# Side-chain edits to a minibinder against a Cyclobacteriaceae chromophore lyase

The binder covers a surface of the Cyclobacteriaceae chromophore lyase where an acidic helix and loop lie beside histidines and hydrophobic side chains. All structures and binding effects described here are inferred by computation, not observed.

Target sequence: MKKTVFFLLFILSISSFALAQERILEPLKVSQIRGINVFGKPVDNQTRCVHWHSDLDIIAIKFKCCDKYYPCFSCHEEEADHEHQVWPKTEFDQKAILCGVCGTELGIQEYMNSNNTCPKCQSAFNPGCSKHYHLYFETDPKQ

Starting binder sequence: QLPYPYPIIYDEMTEQQLEQFIQYLQQYIQQQQQQGNEKEVRRAERMLRKAQERLEELRRQQQ

Co-folded model of the target and the binder:
Amino acid sequence: MKKTVFFLLFILSISSFALAQERILEPLKVSQIRGINVFGKPVDNQTRCVHWHSDLDIIAIKFKCCDKYYPCFSCHEEEADHEHQVWPKTEFDQKAILCGVCGTELGIQEYMNSNNTCPKCQSAFNPGCSKHYHLYFETDPKQ
Amino acid sequence: QLPYPYPIIYDEMTEQQLEQFIQYLQQYIQQQQQQGNEKEVRRAERMLRKAQERLEELRRQQQ
């Protein structure tokens, strides 16, 4: 009784280590930045995002409605399944601003009083963010 | 995921930008409904409502 055994030769694949490929401006899925989860579409480890990524765009904001940090209003708006809410003035002692450079968290009033400068690491914040306070925090109506 | 390439700040959008965004959202909603993506539909419908309300406000101011 003759049995012919055919061995399939499996192709020896040479492992190519292309692990050093740079990741150029793809959004992170879920980013832990300085030990804090930042949601939305951050593009670096200093909380710049696909919407705002100048050198000074280095903060994330915790949203009242979900208690999550996002780099900007648009990041939250694109992902949220709930109505956006602002922090009432009675809660301006709450920590809701993350410095993406050093990881310190600022109270809302502390941030508004910061003169666009991180009190811990001295990094400059974007001064144009005060134009958008009403997206995150209760503001006075103008008279 | 909503692949709209511009920042969404309703108060800063022009009437033309709002009209374009509304058209985009309506098409996106229809596509997501056909795929059964109810979470995406609710998300986009919320944004559509906000954009429409802002557009109506602008048109009242510009009579």
């Amino acid at each position: 009784m003759k049995k012919t055994v055919f061995f399939l030769l499996f192709i020896l694949s040479i492992s190519s280590f292309a692990l050093a490929q740079e990741r150029i401006l793809e959004p992170l899925k879920v980013s832990q930045i300085r030990g804090i989860n930042v949601f939305g579409k951050p593009v670096d480890n200093q909380t710049r995002c696909v919407h705002w990524h100048s050198d000074l765009d280095i903060i994330a904001i915790k949203f009242k409605c979900c208690d999550k940090y996002y780099p900007c209003f648009s990041c939250h708006e694109e992902e949220a399944d709930h109505e956006h809410q602002v922090w009432p003035k009675t809660e301006f002692d709450q920590k809701a601003i993350l410095c993406g450079v050093c990881g310190t968290e600022l109270g809302i009033q502390e941030y508004m009083n910061s003169n666009n400068t991180c009190p811990k690491c001295q990094s400059a914040f974007n001064p144009g963010c005060s134009k958008h306070y009403h997206l995150y925090f209760e503001t006075d109506p103008k008279q | 995921q909503l692949p709209y390439p511009y920042p969404i700040i309703y108060d800063e959008m022009t009437e033309q930008q709002l009209e374009q965004f509304i058209q985009y959202l309506q098409q996106y909603i229809q596509q997501q409904q056909q795929q059964g993506n109810e979470k995406e539909v609710r998300r986009a419908e919320r944004m559509l409502r906000k954009a429409q309300e802002r557009l109506e406000e602008l048109r009242r101011q510009q009579q």

The 63-residue binder begins with a loop, whose residues 7 to 12 meet target Trp52, Phe73, Ser74, Glu77, His132, His134 and Leu135. Its second helix faces the acidic stretch from target Glu77 to Glu83. Each step edits the running best, initially the starting design.

Step 1. If Arg43Glu is made, binding is probably compromised. Binder Arg43, in the second helix, rests on target Glu79 and Ala80 and hydrogen-bonds to their backbone. The glutamate variant has no reliable pose, plausibly because the acidic surface repels the added negative charge. Arg43 stays.

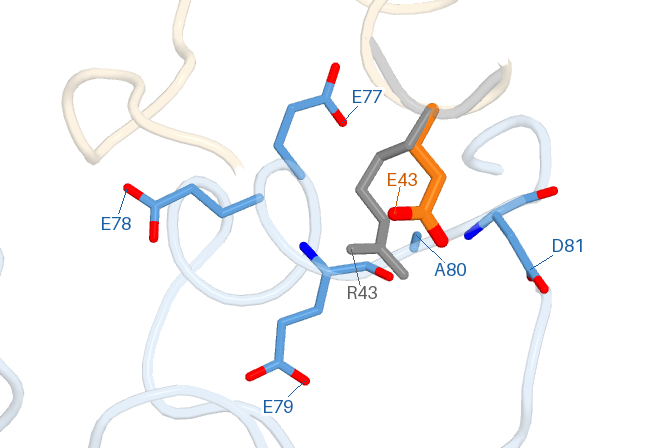
Arg43Glu, overlaid on the earlier pose near target Glu77 to Asp81, with the old side chain gray, the new one orange and target residues blue. In every panel, a dashed line is a polar contact in that particular model; only those that persist from model to model count as bonds in the text.

Step 2. The modeled complex suggests that Pro7Ile tightens binding relative to the running best. Both side chains at this binder loop position lie against target Trp52, while binder Arg43 shifts its packing from target Ala80 to Asp81. Branched isoleucine may fit the indole ring better or free the loop backbone, though the contacts do not establish either. Ile7 is carried forward.

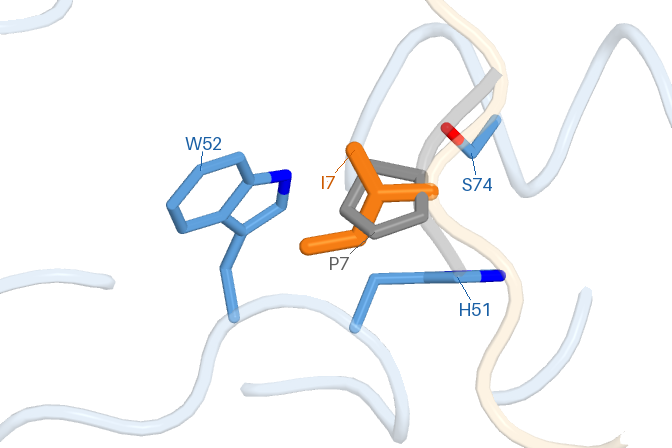
Pro7Ile beside target His51, Trp52 and Ser74.

Step 3. The predicted outcome of Lys50Arg for engagement of the target is a loss. Lys50, in the binder's second helix, forms a salt bridge with target Glu77, whereas arginine only grazes Glu77 and His84. The charge is unchanged, so the broader guanidinium group presumably fits this spot less well. Lys50 is retained.

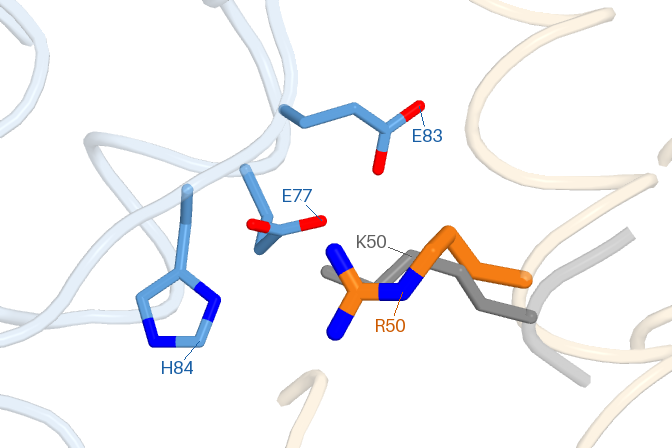
Lys50Arg with target Glu77, Glu83 and His84.

Step 4. Glu12Thr is computed to be unfavorable. Glu12 in the binder loop hydrogen-bonds to target His132, and with threonine the complex cannot be placed with confidence. A short, neutral side chain is probably a poor substitute for a carboxylate reaching toward the imidazole. The edit is discarded.

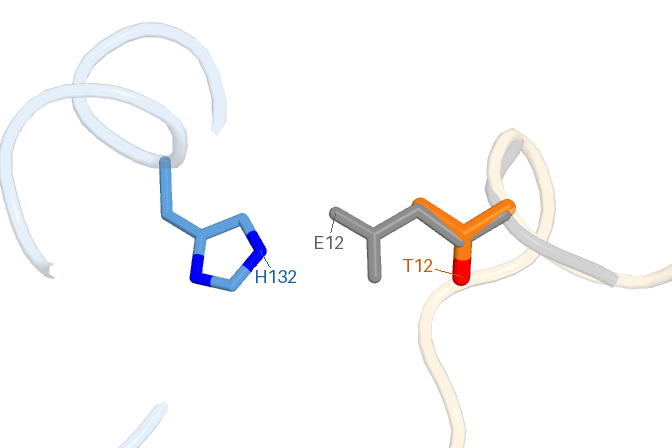
Glu12Thr, superimposed on the earlier pose beside target His132.

Step 5. If Glu12Asp is tested, it should come out behind the running best. Aspartate keeps the hydrogen bond to target His132 and also packs against it. Farther away, binder Arg46 loses its hydrogen bond to the backbone of target Glu77, and Arg43 moves from target Asp81 back to Ala80. The shorter side chain may shift the binder enough to disturb these helix contacts. Glu12 stays.

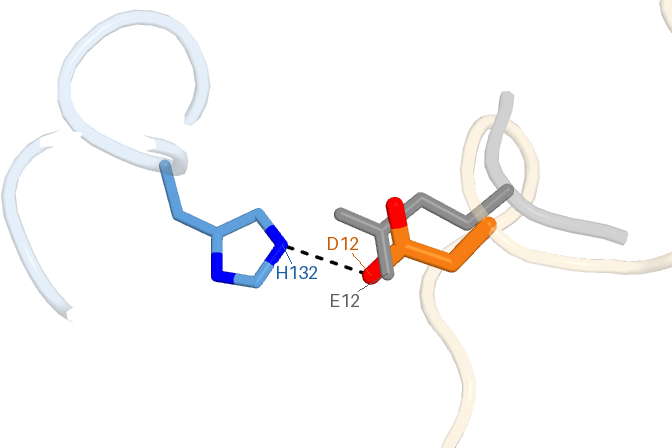
Glu12Asp next to target His132.

Step 6. The Met47Arg variant is predicted to bind far better and becomes the running best. Met47, in the binder's second helix, only packs against target Glu77. Arginine lies along both Glu77 and Glu78 and hydrogen-bonds to their backbone, so the gain likely comes from a long, positively charged hydrogen-bond donor in an acidic setting. Binder Pro5 now meets target Val50. Binder Arg46 trades its contacts with Glu83 and the Glu77 backbone for packing on Ala80 and Asp81, which Arg43 leaves.

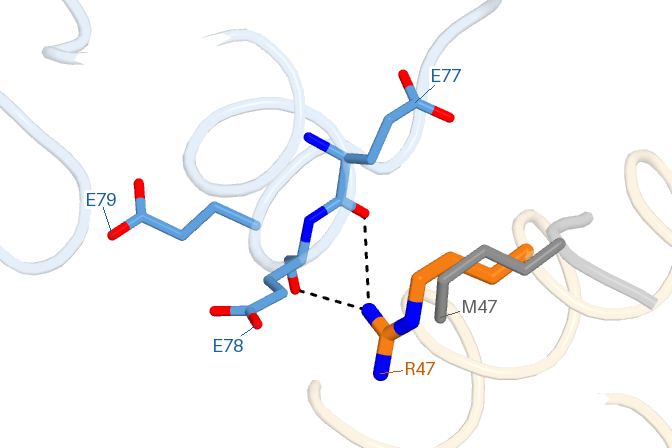
Met47Arg against target Glu77, Glu78 and Glu79.

Step 7. If Glu12Asp is made in this new background, binding is probably unaffected. The binder loop again keeps its hydrogen bond to target His132, this time with no changes elsewhere. Arg47 may hold the helix firmly enough to accommodate the shorter acid. With nothing gained, Glu12 remains.

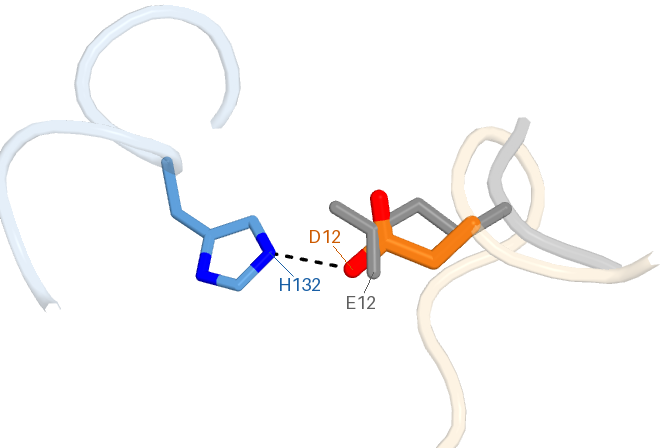
Glu12Asp and target His132.

Step 8. Modeling suggests that Arg43Phe with Arg47Lys greatly loosens binding. These arginines of the binder's second helix pack against target Glu77, Glu78 and Glu79 and hydrogen-bond to the backbone there, and the variant has no dependable pose. Phenylalanine cannot donate such bonds and lysine offers fewer donor groups, but the two effects cannot be separated. Neither edit is kept.

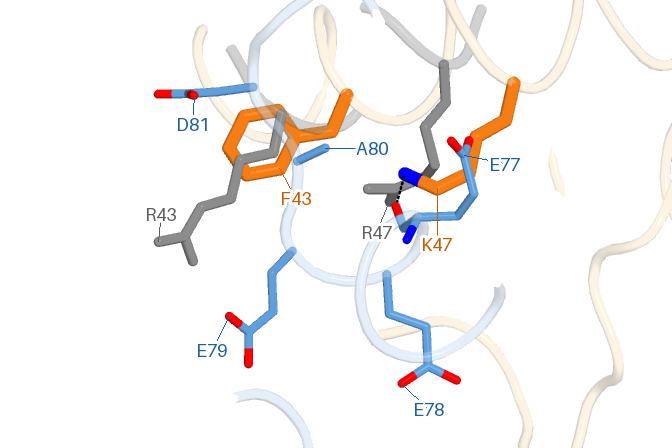
Arg43Phe and Arg47Lys near target Glu77 to Asp81.

Step 9. The computed outcome of Arg43Ser is essentially no change. Binder Arg43 packs on target Glu79 and bonds to its backbone, while serine bonds to the backbone of Glu78 and Ala80 instead. Binder Arg46 stops packing on Ala80. A small polar donor apparently suffices at position 43, so positive charge seems optional there. The running best stands.

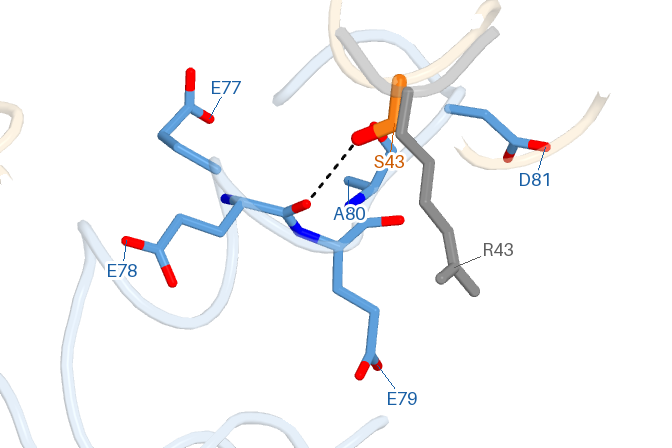
Arg43Ser alongside target Glu77 to Asp81.

Step 10. Lys39Gln together with Arg43Lys is predicted to be favorable. Both sit in the binder's second helix, where neither lysine nor glutamine at position 39 holds a steady target contact. Lys43 gives up arginine's backbone bond to target Glu79 but lies across Glu79, Ala80 and Asp81. This wider contact by a flexible cation may help, although neither edit is tested alone. Both are carried forward.

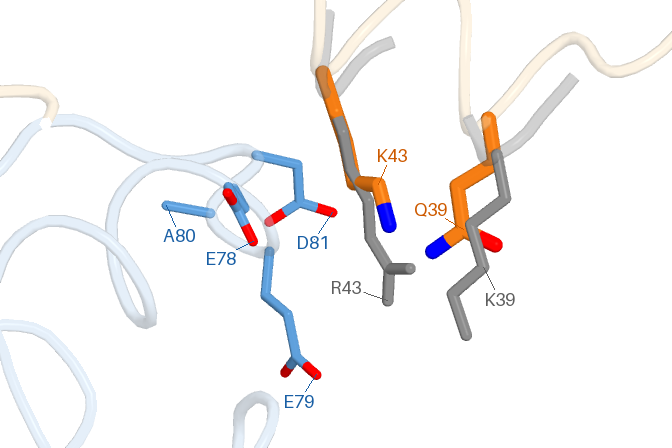
Arg43Lys and Lys39Gln, with target Glu78 to Asp81.

Step 11. If Gln17Glu is tested, it should finish level with the running best. Position 17, in the binder's first helix, makes no lasting target contact with either side chain, which probably explains why the added charge is tolerated. Gln17 stays.

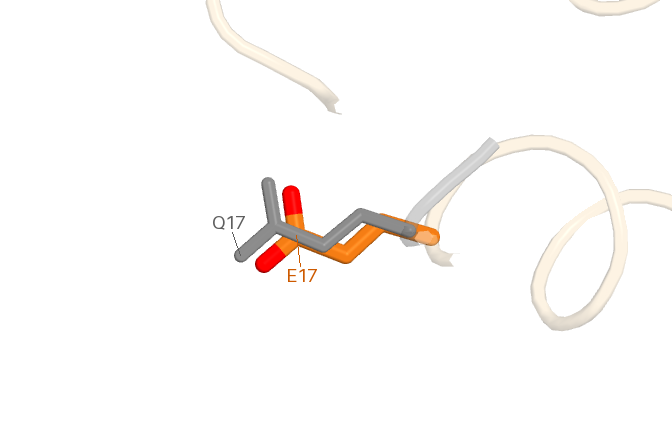
Gln17Glu, with no target residue near enough to draw.

Step 12. The Lys50Ser variant is expected to bind far worse and is dropped. The binder's salt bridge to target Glu77 disappears, and serine merely brushes Glu83. Binder Arg46 picks up packing on Glu83, while Lys43 loses target Ala80. Alongside the arginine result, this suggests that position 50 needs both the charge and the shape of lysine.

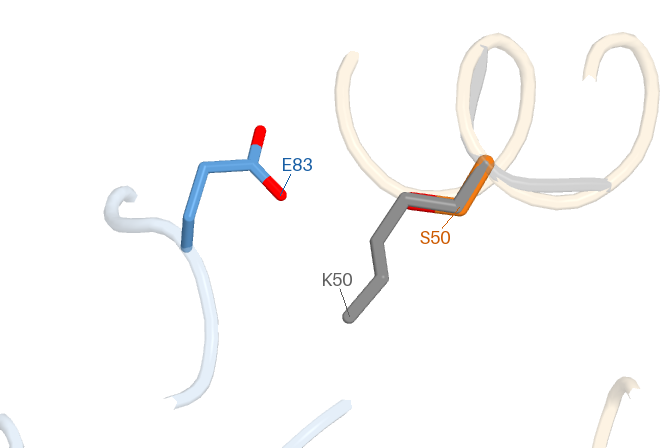
Lys50Ser near target Glu83, with the old binder overlaid on the new pose.

Step 13. If Tyr4Leu and Ile8Met are made, binding is probably severely compromised. In the binder loop, Tyr4 only skims target Lys41, and leucine has no stable contact. Met8 preserves isoleucine's backbone hydrogen bond to target Ser74 and its packing on Ser74 and Glu77, and also reaches Glu78. However, binder Tyr10 stops packing on Glu77. Methionine may displace this neighbor, but the loss cannot be assigned to either edit. Both are discarded.

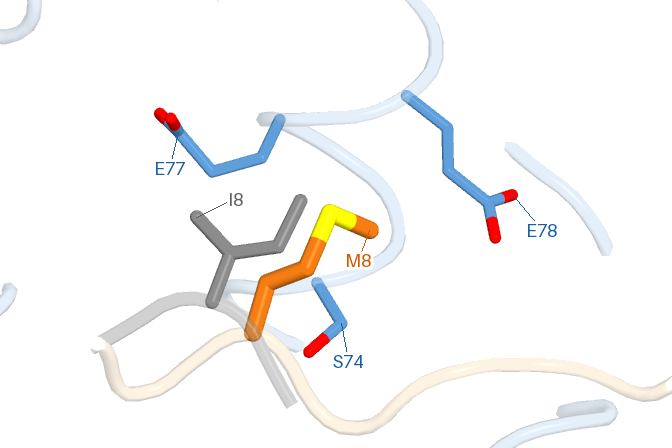
Ile8Met against target Ser74, Glu77 and Glu78.

Step 14. The modeled complex suggests that Leu25Met leaves binding about the same. This position in the binder's first helix has no persistent target contact before or after the hydrophobic swap. The salt bridge between binder Lys50 and target Glu77 is absent in this model, so that pairing alone may not explain the value of Lys50. Leu25 is retained.

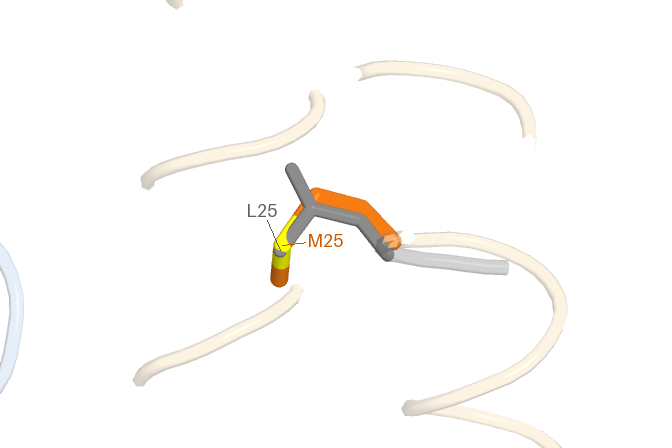
Leu25Met, too far from the target for any of its residues to be drawn.

Step 15. The predicted outcome of Arg46Trp is a large loss. Arg46, in the binder's second helix, forms a salt bridge with target Glu77, bonds to the backbone of Glu77 and Ala80, and packs on Asp81 and His82. Tryptophan rests on Asp81, His82 and Glu83 without those polar links. New salt bridges from binder Arg42 to target Asp81 and from binder Lys43 to target Glu79 apparently fail to compensate. Arg46 stays.

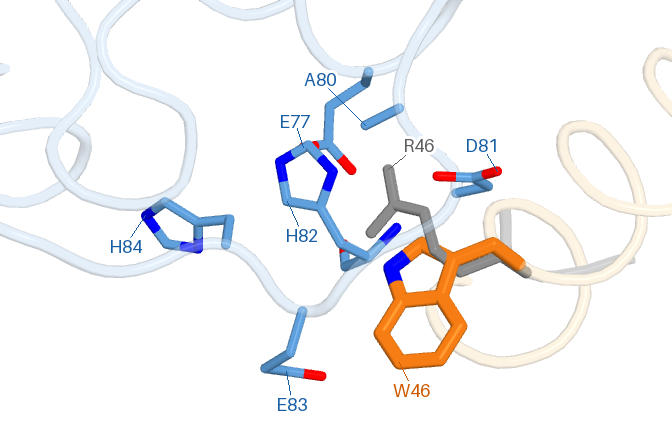
Arg46Trp among target Glu77 and Ala80 to His84.

Step 16. Ile7Pro is computed to be unfavorable. Both residues at this binder loop position pack against target His51 and Trp52, so the contacts do not account for the difference. The result agrees with step 2, and Ile7 remains.

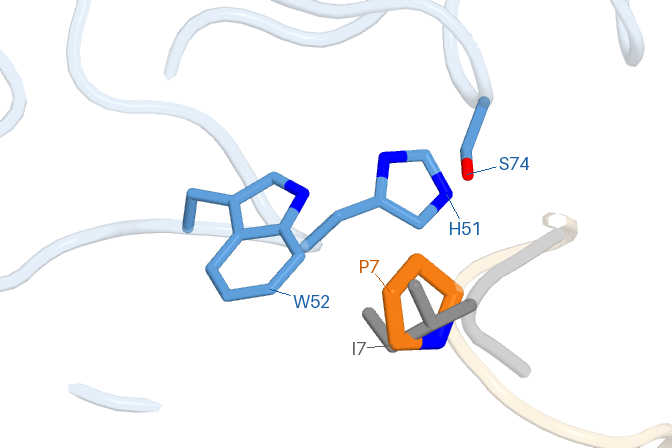
Ile7Pro beside target His51, Trp52 and Ser74.

Step 17. If Arg54Gln is tested, it should come out even with the running best. Neither residue at this position in the binder's second helix touches the target consistently. Positive charge seems to matter little this far along the helix. The edit is not adopted.

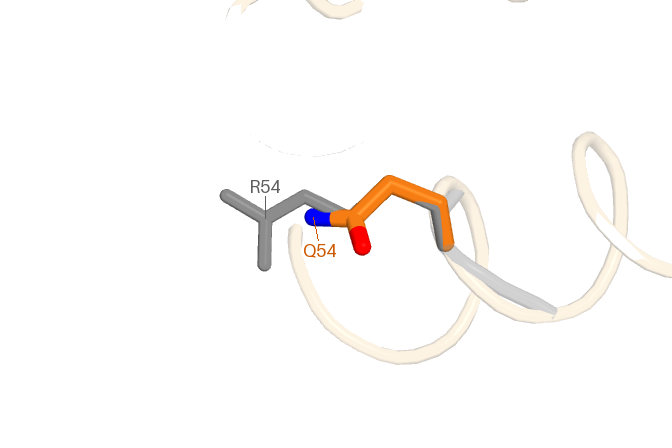
Arg54Gln, with the old binder overlaid on the new pose and no target residue close enough to draw.

Step 18. The Asp11Tyr variant is predicted to bind far worse and is set aside. Asp11 in the binder loop hydrogen-bonds to target His134, and the tyrosine variant yields no trustworthy pose. The bulky, neutral ring probably cannot reproduce the pairing of a compact carboxylate with histidine.

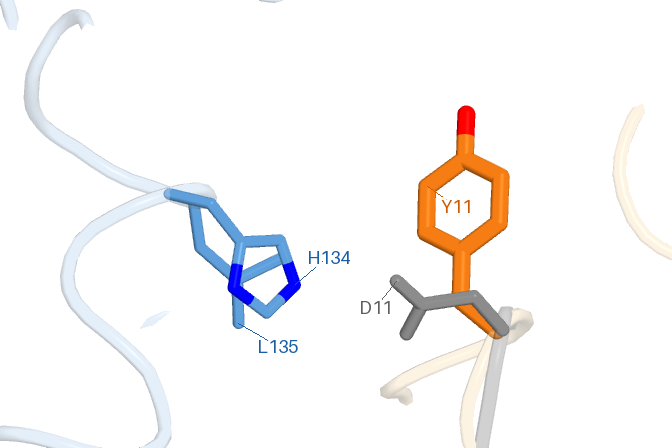
Asp11Tyr near target His134 and Leu135.

Step 19. If Arg47Phe is made, binding is probably much weaker. Phenylalanine in the binder's second helix still packs on target Glu77 and Glu78 but forms no hydrogen bonds to their backbone. Binder Lys43 gains packing and a backbone bond at Glu78, and Lys50 pairs with target Glu83. In the loop, binder Ile7, Ile8 and Tyr10 lose their packing on target His51, Glu77 and Phe73, respectively. As with methionine, nonpolar contact alone seems inadequate here. Arg47 stays.

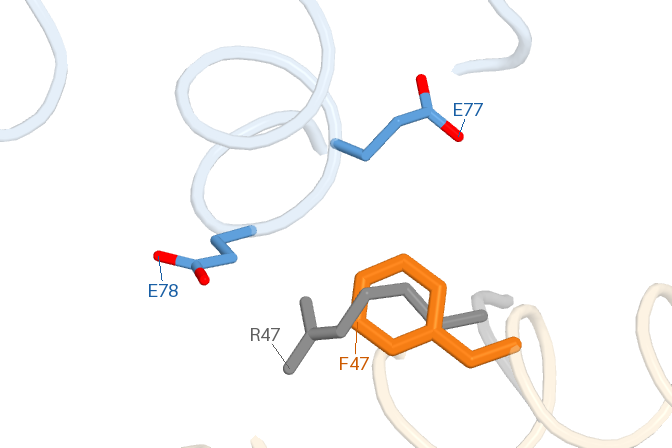
Arg47Phe against target Glu77 and Glu78.

The best design overall is the one from step 10, carrying Pro7Ile, Lys39Gln, Arg43Lys and Met47Arg. It is predicted to bind far better than the starting design, and its interface is modeled with confidence.

Final binder sequence: QLPYPYIIIYDEMTEQQLEQFIQYLQQYIQQQQQQGNEQEVRKAERRLRKAQERLEELRRQQQ

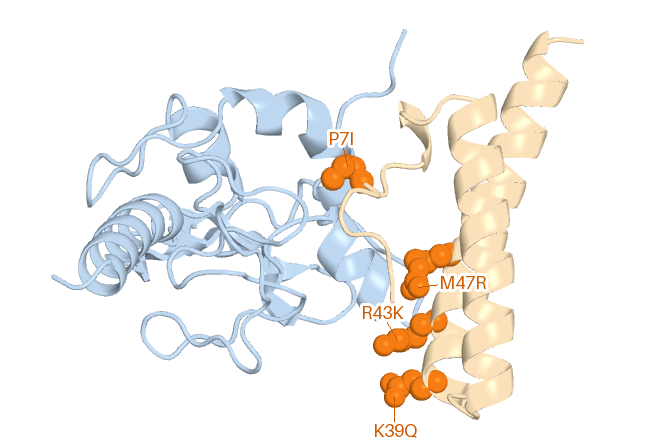
The whole final complex, with the target pale blue, the binder pale orange and the side chains that differ from the start as orange spheres.

Against the target's acidic stretch, the predictions favor long, positively charged side chains on the binder's second helix. Arg46 and Arg47 supply hydrogen bonds to the target backbone, and Lys50 pairs with target Glu77. Position 43 accepts lysine, arginine or serine, with lysine appearing in the best design alongside Gln39.

In the binder loop, the predictions favor isoleucine at position 7 against target His51 and Trp52, aspartate at 11 for His134, and an acid at 12 for His132, most dependably glutamate. Binder Ile8, Ile9 and Tyr10 complete the modeled interface on target Phe73, Ser74, Glu77, His132 and Leu135, although none is varied alone. The edits at binder positions 17, 25 and 54 make little predicted difference.

The predictions argue against aromatic replacements at binder positions 11, 46 and 47, glutamate at 43, arginine or serine at 50, threonine at 12 and proline at 7.